The target is the RNA chaperone Hfq from Saccharibacillus.

Target sequence: MSNGTSGEPKSSFNQDDQLRQLLESGKECTVITTNGVRVQGKIEAFDRFVIVVRMSAGKQSLIYKHAVSTVVAEKVK

Starting minibinder sequence: SMAWRAIRGNLDELRRLGAIQAVVERDEDGNYRITFYGATGKSITITIPPSRSSPRVVVREVLRNRRKLAN

The predicted pose of the binder on its target:
Amino acid sequence: MSNGTSGEPKSSFNQDDQLRQLLESGKECTVITTNGVRVQGKIEAFDRFVIVVRMSAGKQSLIYKHAVSTVVAEKVK
Amino acid sequence: SMAWRAIRGNLDELRRLGAIQAVVERDEDGNYRITFYGATGKSITITIPPSRSSPRVVVREVLRNRRKLAN
């Protein structure tokens, strides 16, 4: 059984690609954690371990990537 | 300045305590107010004066409060 595939992305679009696009565009997004917490704002920075979201009133939220379920670009008025 | 990099330097320790999110803001007195959220929905809030806002101090205050989250 071949299981030499390790960490290599096989899909055409992964989470880091999405985060990079959101960072560059400055679009509003919602980061949803595995326990259902919703963090709405703009991606300010990210690396291999965390995502930093700039929220309203100058707040910054640092969300650990291991706890991220989904990142959704926000289009709601 | 207290950037997310200061908190990032101790990500493994904070992860072991169950933290999934940290929110950083400045209060009316200019202190850093940092709220750590765990996976169960519990949170702790610490306040650190700017004169003592080095990365080392922030991590120490978080670790001092970790028992409140774990227990």

Every structure and binding outcome described here is a computational prediction rather than a measurement.

The first trial makes the substitution R8K in the binder's first helix, and predicted affinity is essentially unchanged. Arg8 forms a salt bridge with the target's Asp47, and lysine, also long and positively charged, forms the same bridge. The starting design remains the current lead.

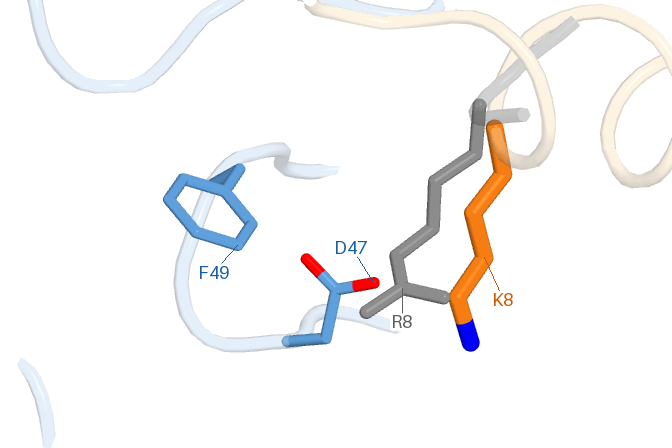
Close-up of R8K, with the old side chain in gray, the new one in orange and the target's Asp47 and Phe49 in blue. The close-ups each come from a single predicted structure, whose polar contacts are dashed; the discussion ignores those that don't recur across predictions.

With Q21F+V23Y, in the binder's first strand, predicted affinity decreases sharply. In the current lead, Gln21 hydrogen-bonds to the target's Ser61 and rests against its Ile63, while binder Val23 lies against that same serine. The variant cannot be placed on the target with confidence, so its contacts are unknown. Two aromatic rings may crowd the place where binder and target strands pair, though either could be responsible. Both are discarded.

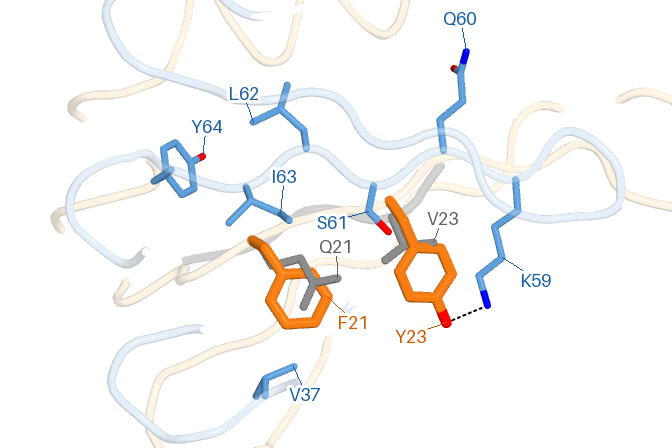
Q21F+V23Y beside the target's Val37 and its strand from Lys59 to Tyr64.

Q21H alone leaves predicted affinity about where it was and is not kept. Histidine retains the contact with the target's Ile63 but gives up the hydrogen bond to its Ser61. The backbone of binder Ala22 now bonds to that serine, which may compensate.

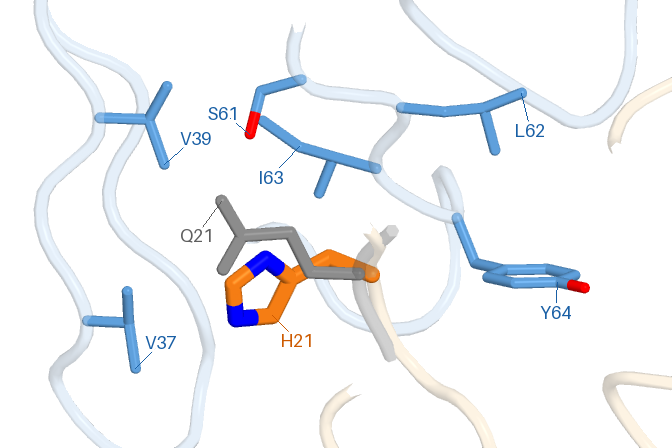
Q21H with target residues including Ser61, Leu62 and Ile63.

Predicted affinity increases greatly with W4I+L14W, both in the first helix. Binder Trp4 lies against the target's Val52 and Leu62, whereas Ile4 meets Val52 and Gln60, and the binder's Ser1 gains a hydrogen bond to that glutamine. Position 14 only grazes the target's Tyr64, as either leucine or tryptophan. A smaller side chain at position 4 may let the helix settle more closely, although this trial cannot separate the two substitutions. The variant becomes the current lead.

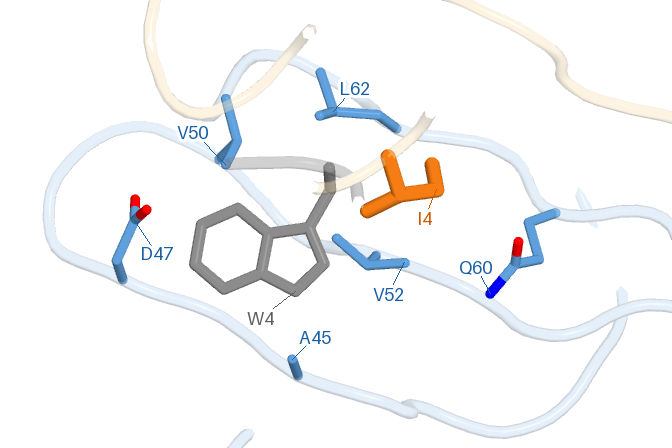
W4I among target residues including Val50, Val52, Gln60 and Leu62.

The next trial, I4V+L11Y, decreases predicted affinity. In the first helix, Val4 touches the target's Gln60 and Leu62 but no longer reaches Val52. Binder Tyr11 keeps the leucine's contacts with the target's Phe49 and Tyr64, but trades Val50 and Leu62 for His66 and loses a backbone hydrogen bond to Tyr64. The bond from binder Ser1 also disappears. Shrinking one side chain and enlarging another plausibly unseats the helix, and neither change is retained.

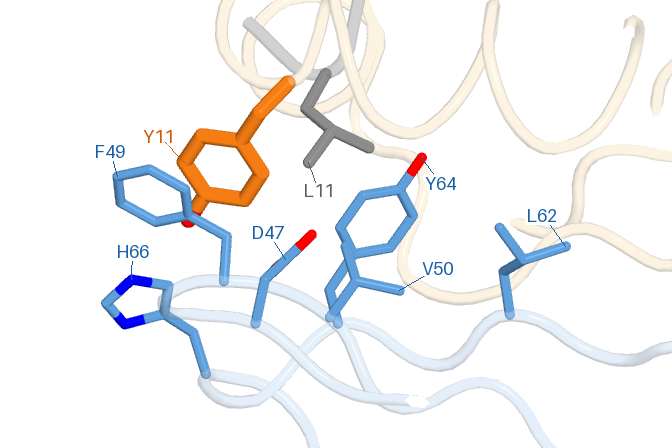
L11Y with target residues including Phe49, Val50, Tyr64 and His66.

W14L+R52K has no appreciable effect on predicted affinity. The restored Leu14 skims the target's Tyr64 just as tryptophan does, and binder loop position 52 has no lasting contact with the target in either form. This points to W4I as the likely source of the earlier gain. The current lead stays as it is, with Trp14.

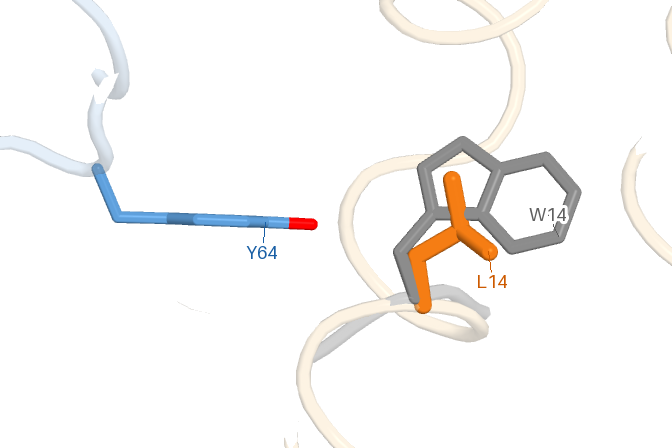
W14L next to the target's Tyr64.

A19I, in the loop before the binder's first strand, increases predicted affinity and is carried forward. Like alanine, isoleucine makes only marginal contact with the target's Tyr64, so its own contacts do not explain the gain. Binder Trp14, however, now rests against that tyrosine. The branched side chain may act indirectly by shaping the loop.

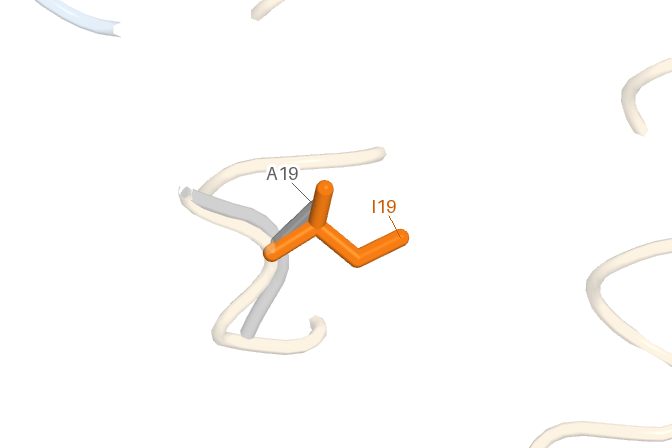
A19I, with no target residue near enough to be drawn.

When W14L+V59L is applied, predicted affinity increases, and this variant becomes the current lead. Leu14 largely gives up the tryptophan's contact with the target's Tyr64, and position 59, in the binder's second helix, has no stable target contact before or after. Elsewhere, binder Arg15 gains a hydrogen bond to the target's His66, while binder Gln21 loses touch with the target's Ile63. Since the earlier pair containing W14L is neutral, Leu59 may help through the binder's own packing, but its effect is not isolated.

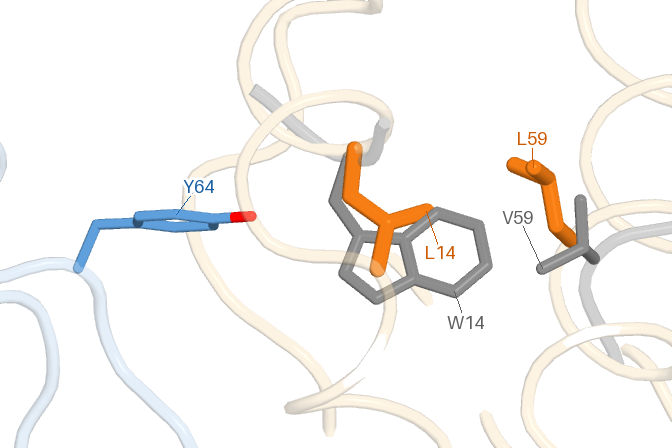
W14L+V59L, shown with the target's Tyr64.

Predicted affinity holds steady with G38K, in the binder's second strand. Glycine and lysine alike only brush the target's Asn35, so the added charge appears to find no partner. The substitution is not adopted.

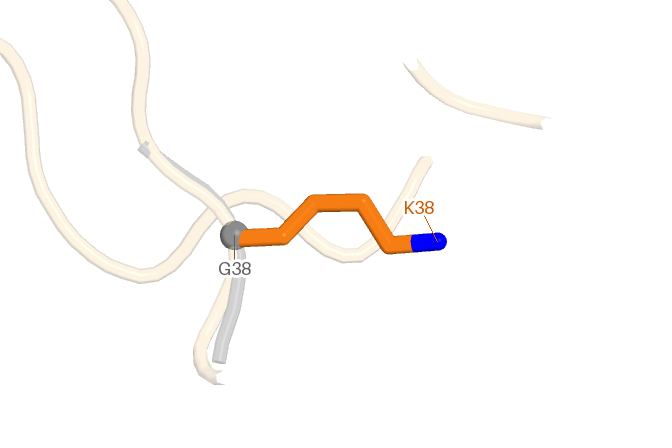
G38K, with no target residue within drawing distance.

R15L, in the first helix, makes little difference to predicted affinity. Leucine loses the arginine's hydrogen bond to the target's His66, yet still lies against Tyr64 and His66 and keeps the backbone hydrogen bond to Tyr64. The nonpolar stem of arginine thus seems to supply much of what this site needs. The current lead keeps Arg15.

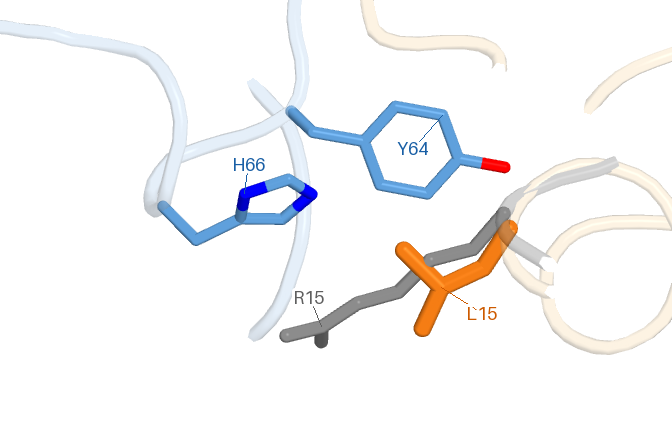
R15L beside the target's Tyr64 and His66.

After E25Y, in the first strand, predicted affinity is about the same. Both side chains lie against the target's Lys59. The glutamate forms no salt bridge with it in the model, which may be why its charge is dispensable. Binder Glu25 stays.

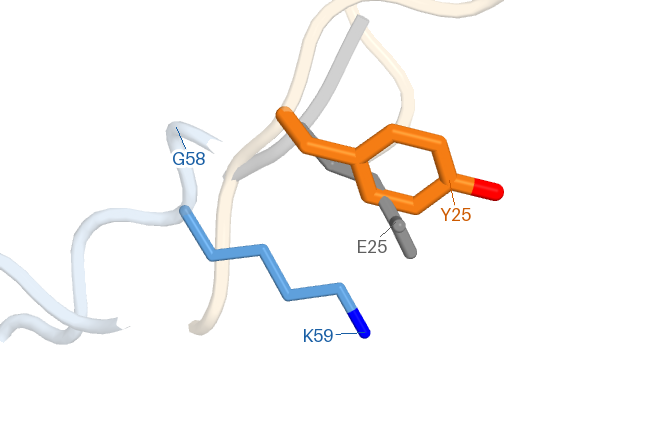
E25Y near the target's Gly58 and Lys59.

The pair R8L+T40S leaves predicted affinity level and is set aside. Binder Leu8 cannot form the salt bridge with the target's Asp47, but preserves the contact with its Leu62. Binder loop position 40 does not consistently engage the target with either residue. The bridge appears to contribute little, as is common for ion pairs that compete with water.

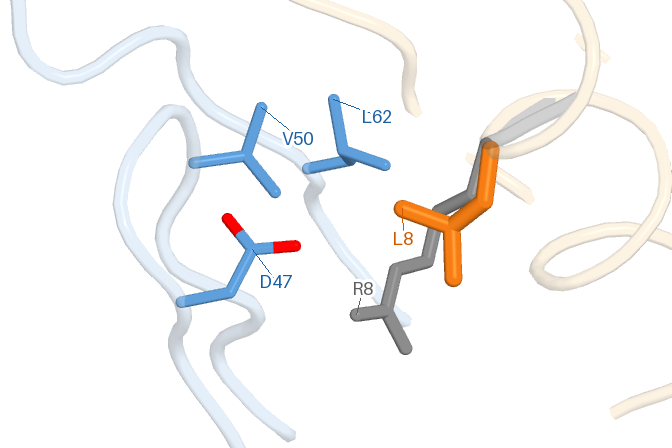
R8L with the target's Asp47, Val50 and Leu62.

I7F, in the first helix, produces a large decrease in predicted affinity and is rejected. Ile7 touches only the target's Leu62, whereas Phe7 also reaches Val50, Ile63 and Tyr64, with a backbone hydrogen bond to the last. Its neighbors shift as well. Binder Leu11 and Leu14 gain contacts with the target's Phe49 and Tyr64, respectively, but binder Ser1, Arg8 and Leu11 lose theirs with the target's Gln60, Leu62 and Val50. The ring probably pushes the helix out of position, so a residue can touch more of the target while the whole design fares worse.

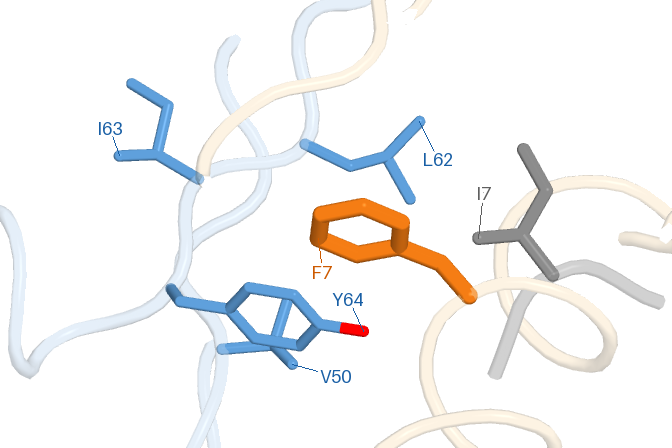
I7F among the target's Val50, Leu62, Ile63 and Tyr64.

With I7R+R8E, predicted affinity decreases steeply. Binder Arg7 takes over the salt bridge to the target's Asp47 and lies against its Val50 and Leu62, while binder Glu8 finds no stable partner. Binder Ile4 loses the target's Gln60, and binder Arg15 its backbone bond to the target's Tyr64. A charge on the hydrophobic patch, repulsion between the glutamate and aspartate, or both could be responsible. The current lead is unchanged.

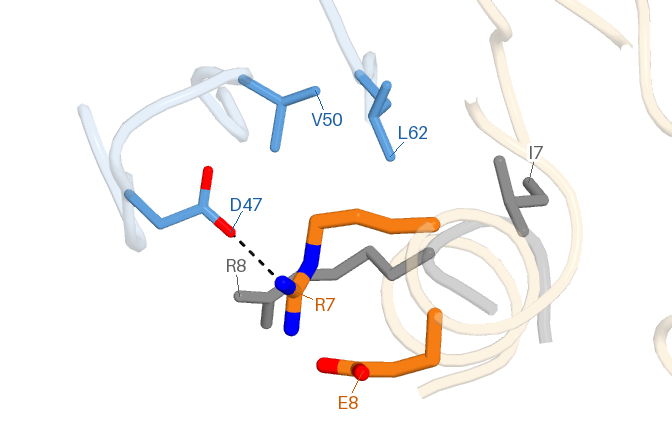
I7R+R8E facing the target's Asp47, Val50 and Leu62.

V24N, in the first strand, is neutral for predicted affinity and is not taken forward. Asparagine preserves the main-chain hydrogen bond to the target's Gln60 and adds a further bond to that residue. The new bond may only repay the cost of removing water from the amide.

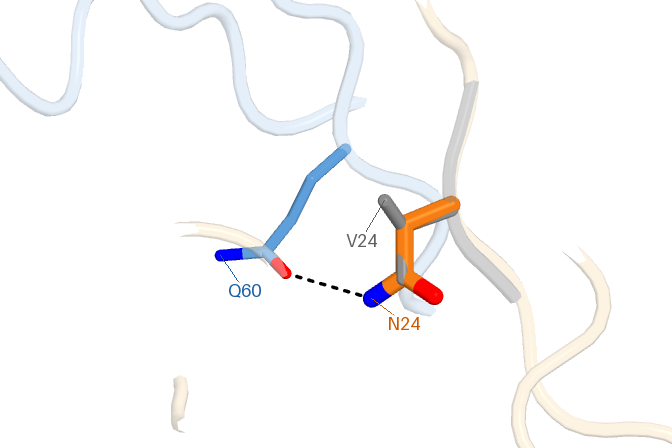
V24N next to the target's Gln60.

At the same position, V24Q leaves predicted affinity much as it was. Glutamine keeps just the main-chain bond to the target's Gln60. Valine, asparagine and glutamine all share this bond, suggesting that the backbone matters more here than the side chain. Binder Val24 is retained.

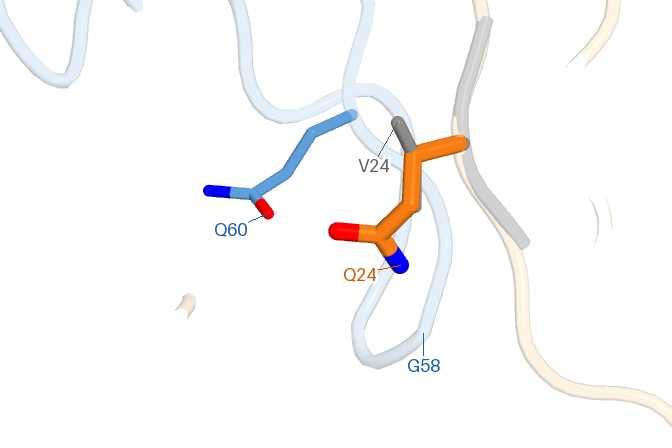
V24Q with the target's Gly58 and Gln60.

No clear change in predicted affinity follows I4M+A22V. In the helix, Met4 covers the same target residues as Ile4 now does: Val52, Gln60 and Leu62. In the strand, Val22 maintains the backbone pairing with the target's Leu62 and adds side-chain contact. That leucine also gains binder Leu11 as a partner but loses binder Ile7. Hydrophobic packing seems merely redistributed, and the pair is not kept.

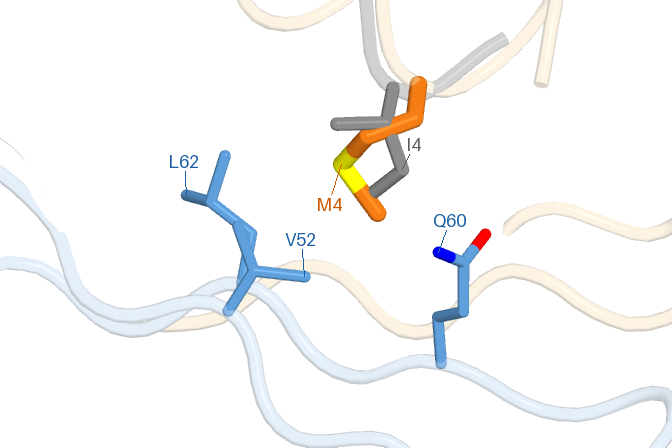
I4M against the target's Val52, Gln60 and Leu62.

L11M+L14V, in the first helix, decreases predicted affinity by a wide margin and is discarded. Binder Met11 touches the target's Phe49 and Tyr64 but loses Val50 and the backbone bond to Tyr64, while binder Val14 makes firmer contact with that tyrosine. Binder Ile4 also leaves the target's Val52, and binder Arg15 loses its own backbone bond to the tyrosine. These scattered losses suggest a displaced helix, though neither substitution can be blamed alone.

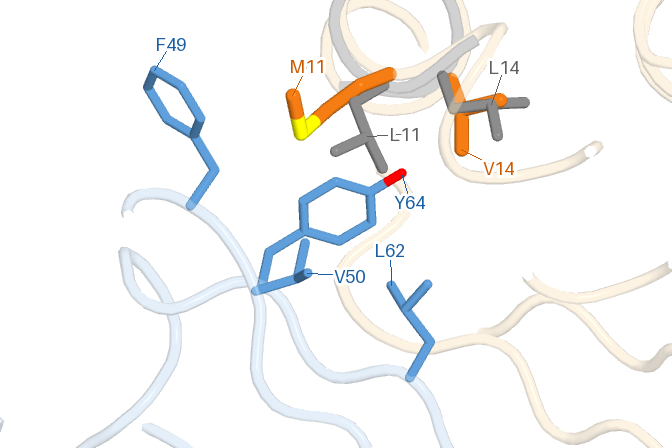
L11M+L14V with the target's Phe49, Val50, Leu62 and Tyr64.

The best design overall carries W4I+A19I+V59L, with position 14 back at its original leucine. Its predicted affinity is far higher than that of the starting design, and its interface is modelled with confidence.

Final sequence: SMAIRAIRGNLDELRRLGIIQAVVERDEDGNYRITFYGATGKSITITIPPSRSSPRVVLREVLRNRRKLAN

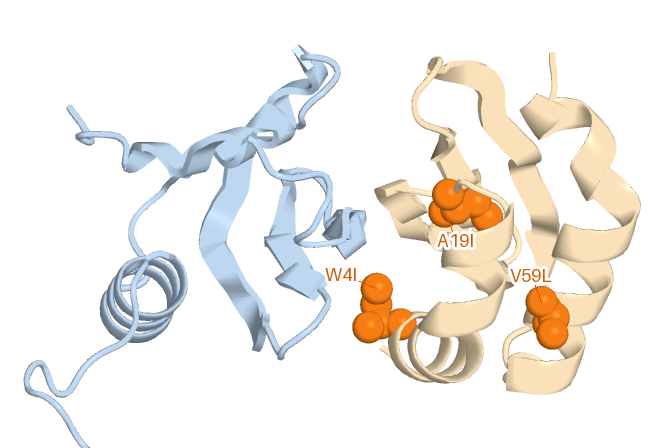
The whole final complex, with the target in pale blue, the binder in pale orange and the side chains that differ from the start as orange spheres.

Against this target, the predictions favor a binder that pairs a strand with the target's strand and lays a helix over the adjoining hydrophobic patch. Binder Ile20, Ala22 and Val24 form backbone hydrogen bonds with the target's Tyr64, Leu62 and Gln60, respectively. Side chains along this strand have some freedom: glutamine or histidine serves at 21, valine or an amide at 24, and glutamate or tyrosine at 25. Large aromatics at 21 and 23 together are best avoided.

On the helix, the predictions favor aliphatic side chains of the right shape: isoleucine or methionine at 4 against the target's Val52, Gln60 and Leu62, isoleucine at 7 against its Leu62, and leucine at 11 against its Val50 and Tyr64. Positions 8 and 15 accept leucine as well as arginine, so their charge appears optional. Binder Ile19 and Leu59 accompany gains despite little or no target contact. The changes to avoid are phenylalanine at 7, arginine at 7 combined with glutamate at 8, and substitutions that draw position 11 away from the target's Val50, a loss that coincides with decreased predicted affinity wherever it appears.